Antibody Fv recognition of a YCII-related domain

The target was a YCII-related domain-containing protein from Actinomycetota.

Target sequence: MSKFIYIYNGPATPMDQFTEEQSAEVTAAWGAWMGKVGTAMVDGGAPFGARAAVSDDGSAAAPSELQGYTIVEAADLDAAKALADGLPFMSEGKGRFTLEIFELIDMGM

Starting Fv, with heavy (H:) and light (L:) chains each numbered sequentially: VH: EVQLLESGGGLVQPGGSLRLSCAASGFISGVLLQAWVRQAPGKGLEWVSLLFVLGSHPYYADSVKGRFTISRDNSKNTLFLQMNRLRVEDTAVYFCVRLSLLNSEKSVLWGRGTLVTVSS VL: DIQMTQSPSTLSASVGDRVTMTCRASQTVDNNLAWYQQKPGKAPKLLIYQASILKSGIPSRFSGSGSGTEFTLTISSLQPDDVATYYCQQMYGPPTFGLGTKVEIK

Here is the predicted structure of the unmutated complex.
Amino acid sequence: MSKFIYIYNGPATPMDQFTEEQSAEVTAAWGAWMGKVGTAMVDGGAPFGARAAVSDDGSAAAPSELQGYTIVEAADLDAAKALADGLPFMSEGKGRFTLEIFELIDMGM
Amino acid sequence: EVQLLESGGGLVQPGGSLRLSCAASGFISGVLLQAWVRQAPGKGLEWVSLLFVLGSHPYYADSVKGRFTISRDNSKNTLFLQMNRLRVEDTAVYFCVRLSLLNSEKSVLWGRGTLVTVSS
Amino acid sequence: DIQMTQSPSTLSASVGDRVTMTCRASQTVDNNLAWYQQKPGKAPKLLIYQASILKSGIPSRFSGSGSGTEFTLTISSLQPDDVATYYCQQMYGPPTFGLGTKVEIK
Repeated sequence: MSKFIYIYNGPATPMDQFTEEQSAEVTAAWGAWMGKVGTAMVDGGAPFGARAAVSDDGSAAAPSELQGYTIVEAADLDAAKALADGLPFMSEGKGRFTLEIFELIDMGM
Repeated sequence: EVQLLESGGGLVQPGGSLRLSCAASGFISGVLLQAWVRQAPGKGLEWVSLLFVLGSHPYYADSVKGRFTISRDNSKNTLFLQMNRLRVEDTAVYFCVRLSLLNSEKSVLWGRGTLVTVSS
Repeated sequence: DIQMTQSPSTLSASVGDRVTMTCRASQTVDNNLAWYQQKPGKAPKLLIYQASILKSGIPSRFSGSGSGTEFTLTISSLQPDDVATYYCQQMYGPPTFGLGTKVEIK
């Protein structure tokens, strides 16, 4: 079992843009996904707030539009990808949202 | 260690408004959702509204849709519930709730509750 | 909405008794079910999540079982500190609570 970080990439979604039907569907999808993942979810993560970018040569840089993270356990990268099926962040289906998945190398010894 | 503290409850007439606030005493890692749960005197628990942290997707119980609005101020780590057109049946203790997952363990943090009384 | 039906509504037992209460969902909730304990004047406390996982710090006399639509909370040996109301709660859909089971000592 290895740990993997999910990095959520996509535009921020303002709270006041959802219909009541959309809110109920997304709420149910979050519940189902959390239940499916179960104890494989190591850290629910956090949304990202204020951001800045600093370049090593002092040039102007813009911070990325990453929105937050979650940490899961899975047997390998393919399993970590499969575990993300049904994740509501990815539900729009129009290419605006990307989940980046990275293995966290265990350095504890 | 981290505590949630509700405020803004009180006595209000039917048709009135109240705004509840919930402040956290410190940073809470791993939070998946923030919510308001109420309990009428001598009754069970009811989820009133919730907000998933990633996606900012508000949900409302049918009994409060169109009258209550959940919101948050990330800079002050504060959750709000705006309650409009209050009814006698909205009388309850309102709990602020945060569900988190950290170190593979589910944790649910509850505030102490704030009483809202709606009566003539 | 998924309706949660708890039974019995009130349960009286002696210290040391094995106590069992049930929670039934109107449709499957898989294992996305939690049990809470609430004492008068206090906020609820999470006992069990995912139907059967005991929250750290909760006495091992508490256990949960079931999946789908039928769930059970068991206290293997009732203690005076266990006098409380117990709620089940699903989060497979928009979250809902059962009406509670009040446990008393006789």

All structures and binding outcomes described here were predicted by computation rather than measured.

The first candidate carried H:G30F, and predicted binding deteriorated sharply. In CDR-H1 of the starting design, the glycine formed a main-chain hydrogen bond with target G45. With phenylalanine, no reliable bound arrangement emerged. Such a close approach of two backbones may have left too little room for an aromatic ring.

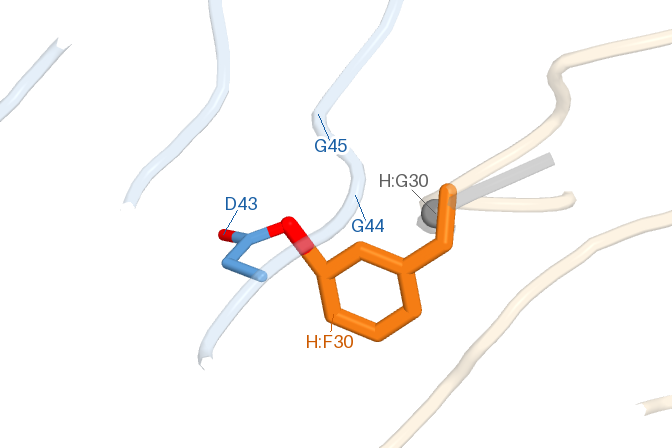
H:G30F beside target D43, G44 and G45, with the old side chain gray, the new one orange and target residues blue. Dashes in these pictures mark polar contacts in a single prediction; a bond that most other predictions lack is treated as absent in the text.

For H:G30V + H:Y59F, the computed result was a large loss relative to the starting design. H:G30 had bonded to target G45, while H:Y59 in CDR-H2 had rested against the target's helical A24 and T27. The variant could not be placed with confidence. A branched valine might have disturbed the backbone pairing, but the loss of the tyrosine hydroxyl was not examined separately.

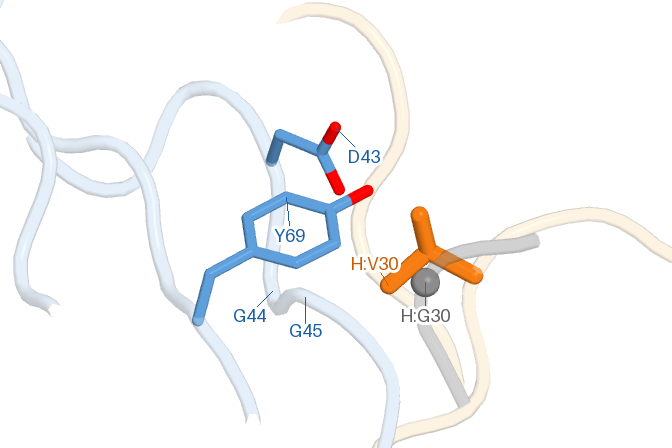
H:G30V with target D43, G44, G45 and Y69.

The H:L101I + H:S104G variant was predicted to bind better, and it became the current lead. Both CDR-H3 positions kept their interactions with a target loop. H:I101 lay against M41 and paired with the backbone of G44, and H:G104 retained the main-chain bond to V42. Neighboring H:L102 loosened its contact with target D43. The contacts did not explain the gain, and neither replacement could be credited alone.

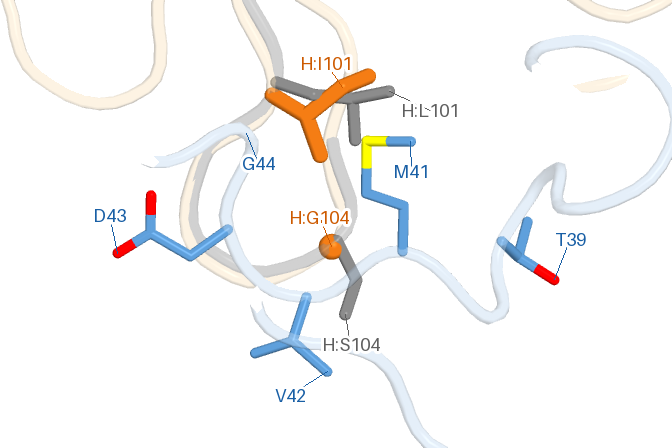
H:L101I + H:S104G with target T39, M41, V42, D43 and G44.

With H:F52Y, predicted affinity showed no real departure from the current lead, which was retained. Either ring at this CDR-H2 position lay against T27, W30 and M34 along a target helix. The added hydroxyl found no hydrogen-bond partner on the target, suggesting that the ring did the work.

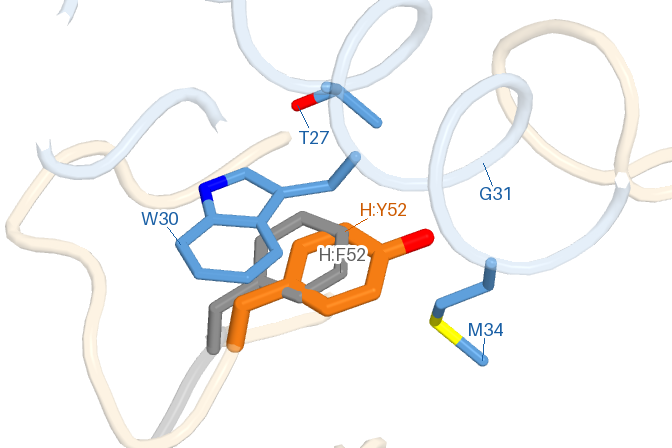
H:F52Y with target T27, W30, G31 and M34.

H:L54P weakened modelled binding and was set aside. The CDR-H2 leucine had reached target W30 and the strand residues Y8 and G68, whereas proline touched only W30. Its short ring apparently could not span this site, and it may also have constrained the loop.

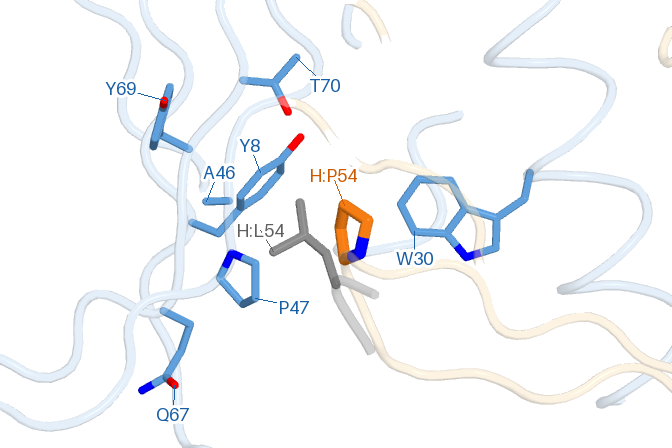
H:L54P with target Y8, W30, A46, P47, Q67, Y69 and T70.

The H:L102W candidate was computed to be on a par with the current lead and was not adopted. The CDR-H3 leucine had only grazed target V42 and D43, while tryptophan settled against D43. An acidic side chain offers little to a large hydrophobic ring, which may be why closer contact brought no benefit.

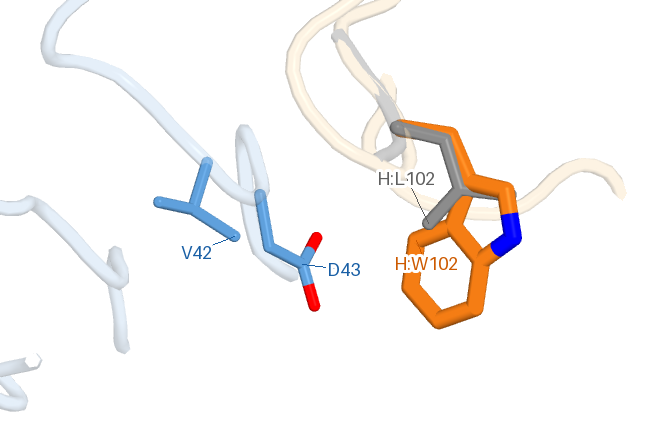
H:L102W with target V42 and D43.

The H:P58I variant was expected to bind more tightly and took over as the current lead. Like the proline in CDR-H2, isoleucine packed against target M15 and bonded through its backbone to target S23. The differences lay elsewhere: H:H57 reached target P88, H:L102 regained target D43, and L:P94 shifted from target A28 to A24. Releasing the proline's constraint may have let the Fv seat itself better while keeping a nonpolar partner for the methionine.

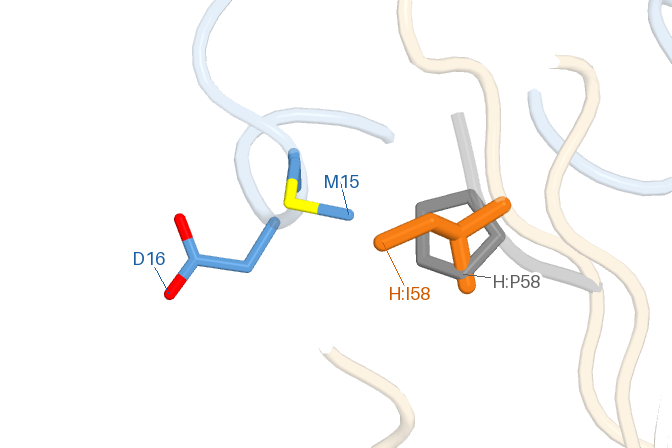
H:P58I with target M15 and D16.

For H:L32A + L:N32K, predicted affinity fell far below that of the current lead. H:L32 in CDR-H1 had nestled against target M34, M41 and G44, and L:N32 in CDR-L1 had hydrogen-bonded to the backbone of target G31. No dependable complex was obtained for the variant. Shortening the leucine could have left a hydrophobic gap, and the longer, charged lysine could have missed the asparagine's bond, but their effects could not be separated.

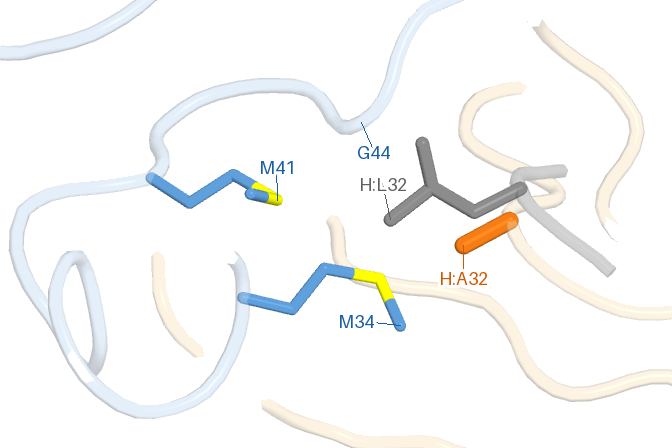
H:L32A with target M34, M41 and G44.

With L:G93L, computed binding deteriorated, so the glycine stayed. This CDR-L3 residue had merely brushed target A28, whereas leucine pressed against target T27, W30 and G31. H:H57 also gained packing against target W30, but H:L32 lost target M34, H:Y59 lost A24, and framework residue H:K65 lost E20. The added bulk seemed to wedge against the helix and displace established heavy-chain contacts.

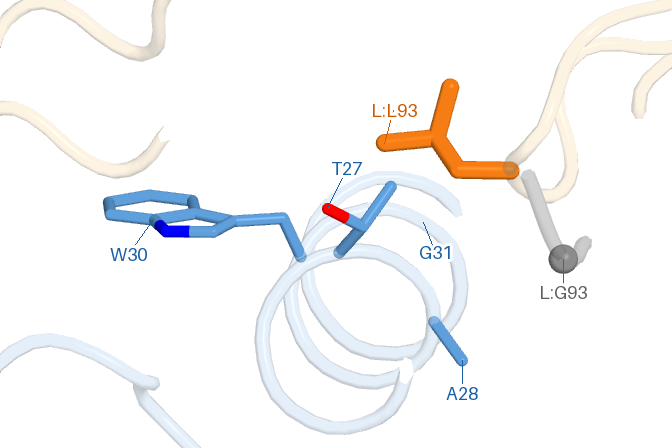
L:G93L with target T27, A28, W30 and G31.

H:L54I gave predicted parity with the current lead and was not carried forward. Isoleucine preserved the leucine's contacts with target Y8 and W30 and added P47 and F89. Elsewhere, H:H57 packed against target W30 and H:L102 withdrew from D43. Taken with the proline result, this suggested that the site needed an aliphatic side chain of sufficient reach, with either branching pattern.

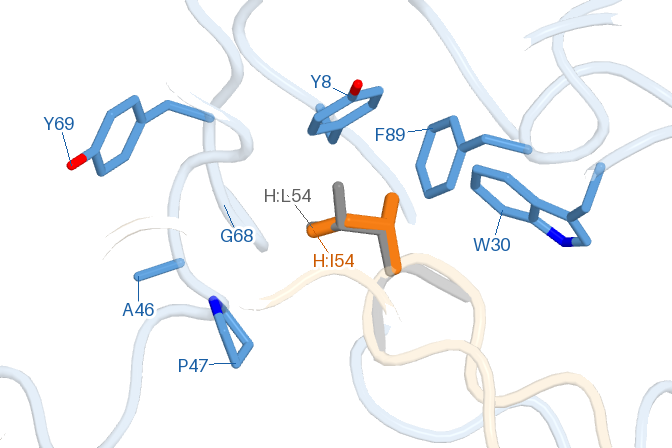
H:L54I with target Y8, W30, A46, P47, G68, Y69 and F89.

The H:I101W variant bound better in the prediction and became the current lead. Tryptophan kept the packing against target M41 and the main-chain bond to G44, and extended to target G38. A glycine leaves its backbone exposed, so the flat indole plausibly covered surface that isoleucine could not reach, without disturbing the pairing of CDR-H3.

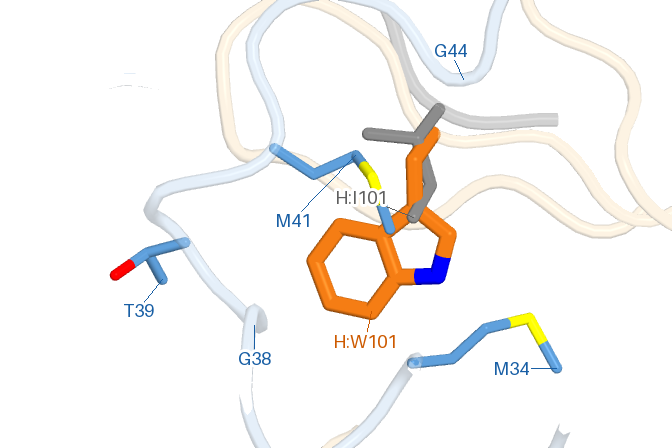
H:I101W with target M34, G38, T39, M41 and G44.

Modelled affinity for H:G30D + H:I58T declined from the current lead, and both replacements were dropped. Aspartate kept the main-chain bond to target G45, and H:V31 added another to the same residue, so the pairing did not strictly require glycine. Threonine kept isoleucine's contacts with target M15 and S23. The contacts therefore gave no clear cause. A negative charge near target D43 or a more polar neighbor for M15 could each have contributed.

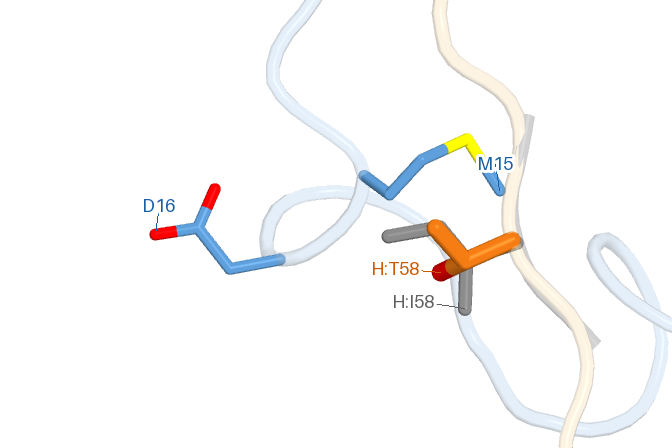
H:I58T with target M15 and D16.

With H:I28L + H:F52Y, predicted binding held steady, and the current lead stood. Neither isoleucine nor leucine at H:28 in CDR-H1 engaged the target consistently, and tyrosine at H:52 covered target T27 and W30 just as phenylalanine had. H:G30 gained a backbone hydrogen bond to target D43, to no evident advantage. The result agreed with the earlier tolerance of H:F52Y alone.

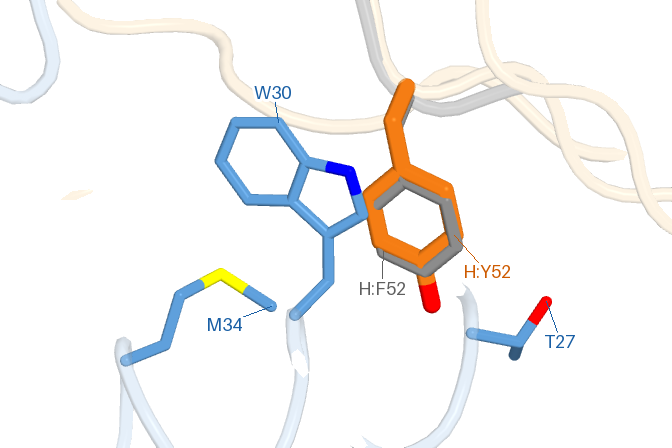
H:F52Y with target T27, W30 and M34.

For H:H57Y, the computed outcome was a loss against the current lead, and the histidine was kept. In CDR-H2 it had packed against target F18, V26 and P88 and hydrogen-bonded to W30. Tyrosine added packing against target M15, W30 and F89, but exchanged the W30 bond for one to the backbone of P88. Meanwhile H:Y59 lost target T27, H:K65 lost E20, and L:N32 lost its bond to G31. The larger ring apparently won local contact at the expense of the wider fit.

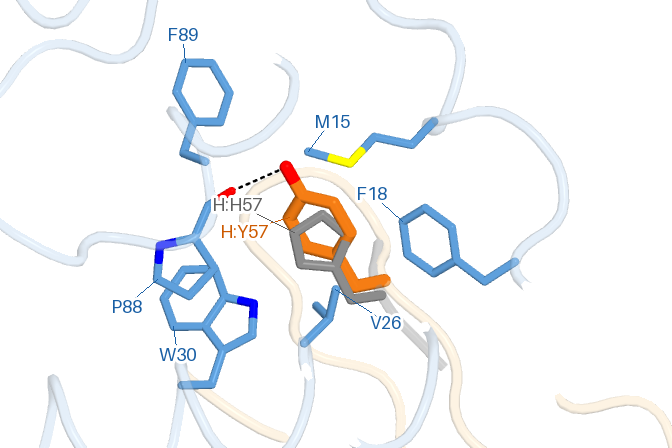
H:H57Y with target M15, F18, V26, W30, P88 and F89.

The H:H57W variant was predicted to bind less well and was passed over. Tryptophan packed against target M15, F18, S23, V26 and W30 and hydrogen-bonded to T27, but gave up histidine's P88 contact and W30 bond. H:I58 also lost its bond to target S23, and H:K65 left E20. Both larger rings had thus removed the W30 bond and disturbed other contacts, suggesting that histidine's compact, polar ring suited this site.

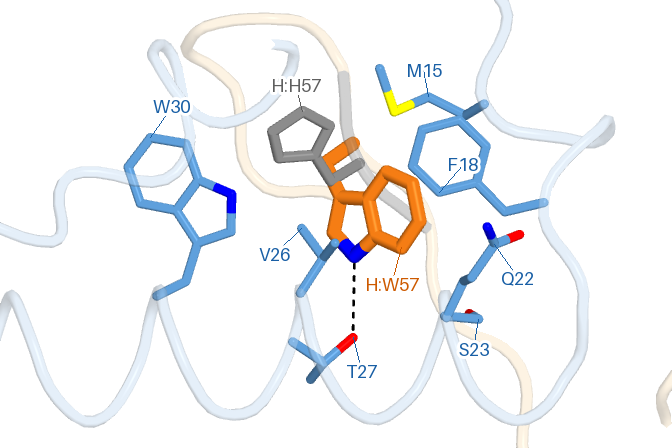
H:H57W with target M15, F18, Q22, S23, V26, T27 and W30.

The best design overall differed from the start by H:P58I + H:L101W + H:S104G. It was predicted to bind far better than the starting Fv, with a confidently modelled interface.

Final Fv: VH: EVQLLESGGGLVQPGGSLRLSCAASGFISGVLLQAWVRQAPGKGLEWVSLLFVLGSHIYYADSVKGRFTISRDNSKNTLFLQMNRLRVEDTAVYFCVRLSWLNGEKSVLWGRGTLVTVSS VL: DIQMTQSPSTLSASVGDRVTMTCRASQTVDNNLAWYQQKPGKAPKLLIYQASILKSGIPSRFSGSGSGTEFTLTISSLQPDDVATYYCQQMYGPPTFGLGTKVEIK

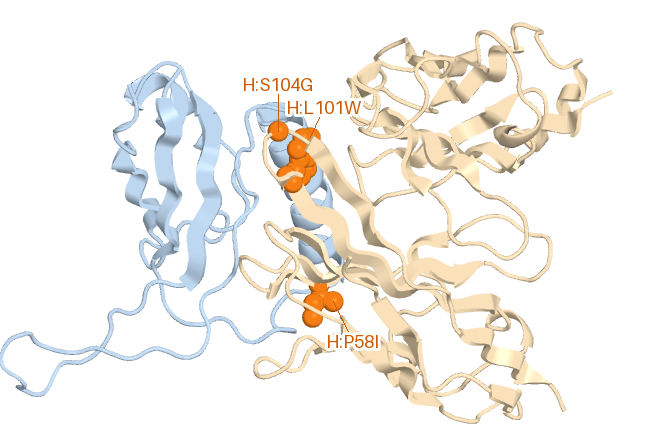
The final complex, with the target pale blue, the binder pale orange and the side chains that differ from the start shown as orange spheres.

Along the target loop from G38 to G45, the predictions favored backbone pairing supported by hydrophobic cover. In the final design, H:G30, H:W101, H:N103 and H:G104 bonded to the main chain of target G45, G44, V42 and M41, respectively. Tryptophan was preferred at H:101, where it covered target G38 and M41, and H:L32 bridged this loop and the helical M34. Glycine remained the safest choice at H:30, although only phenylalanine was examined there in isolation.

Around the target helix bearing W30, the predictions favored phenylalanine or tyrosine at H:52, leucine or isoleucine at H:54, histidine at H:57, and isoleucine at H:58 beside target M15. H:Y59 and L:N32 also engaged this helix, but were only ever replaced in pairs with other residues. The predictions argued against proline at H:54, larger rings at H:57 and bulk at L:93. Added contact tended to help only when the existing hydrogen bonds and packing survived it.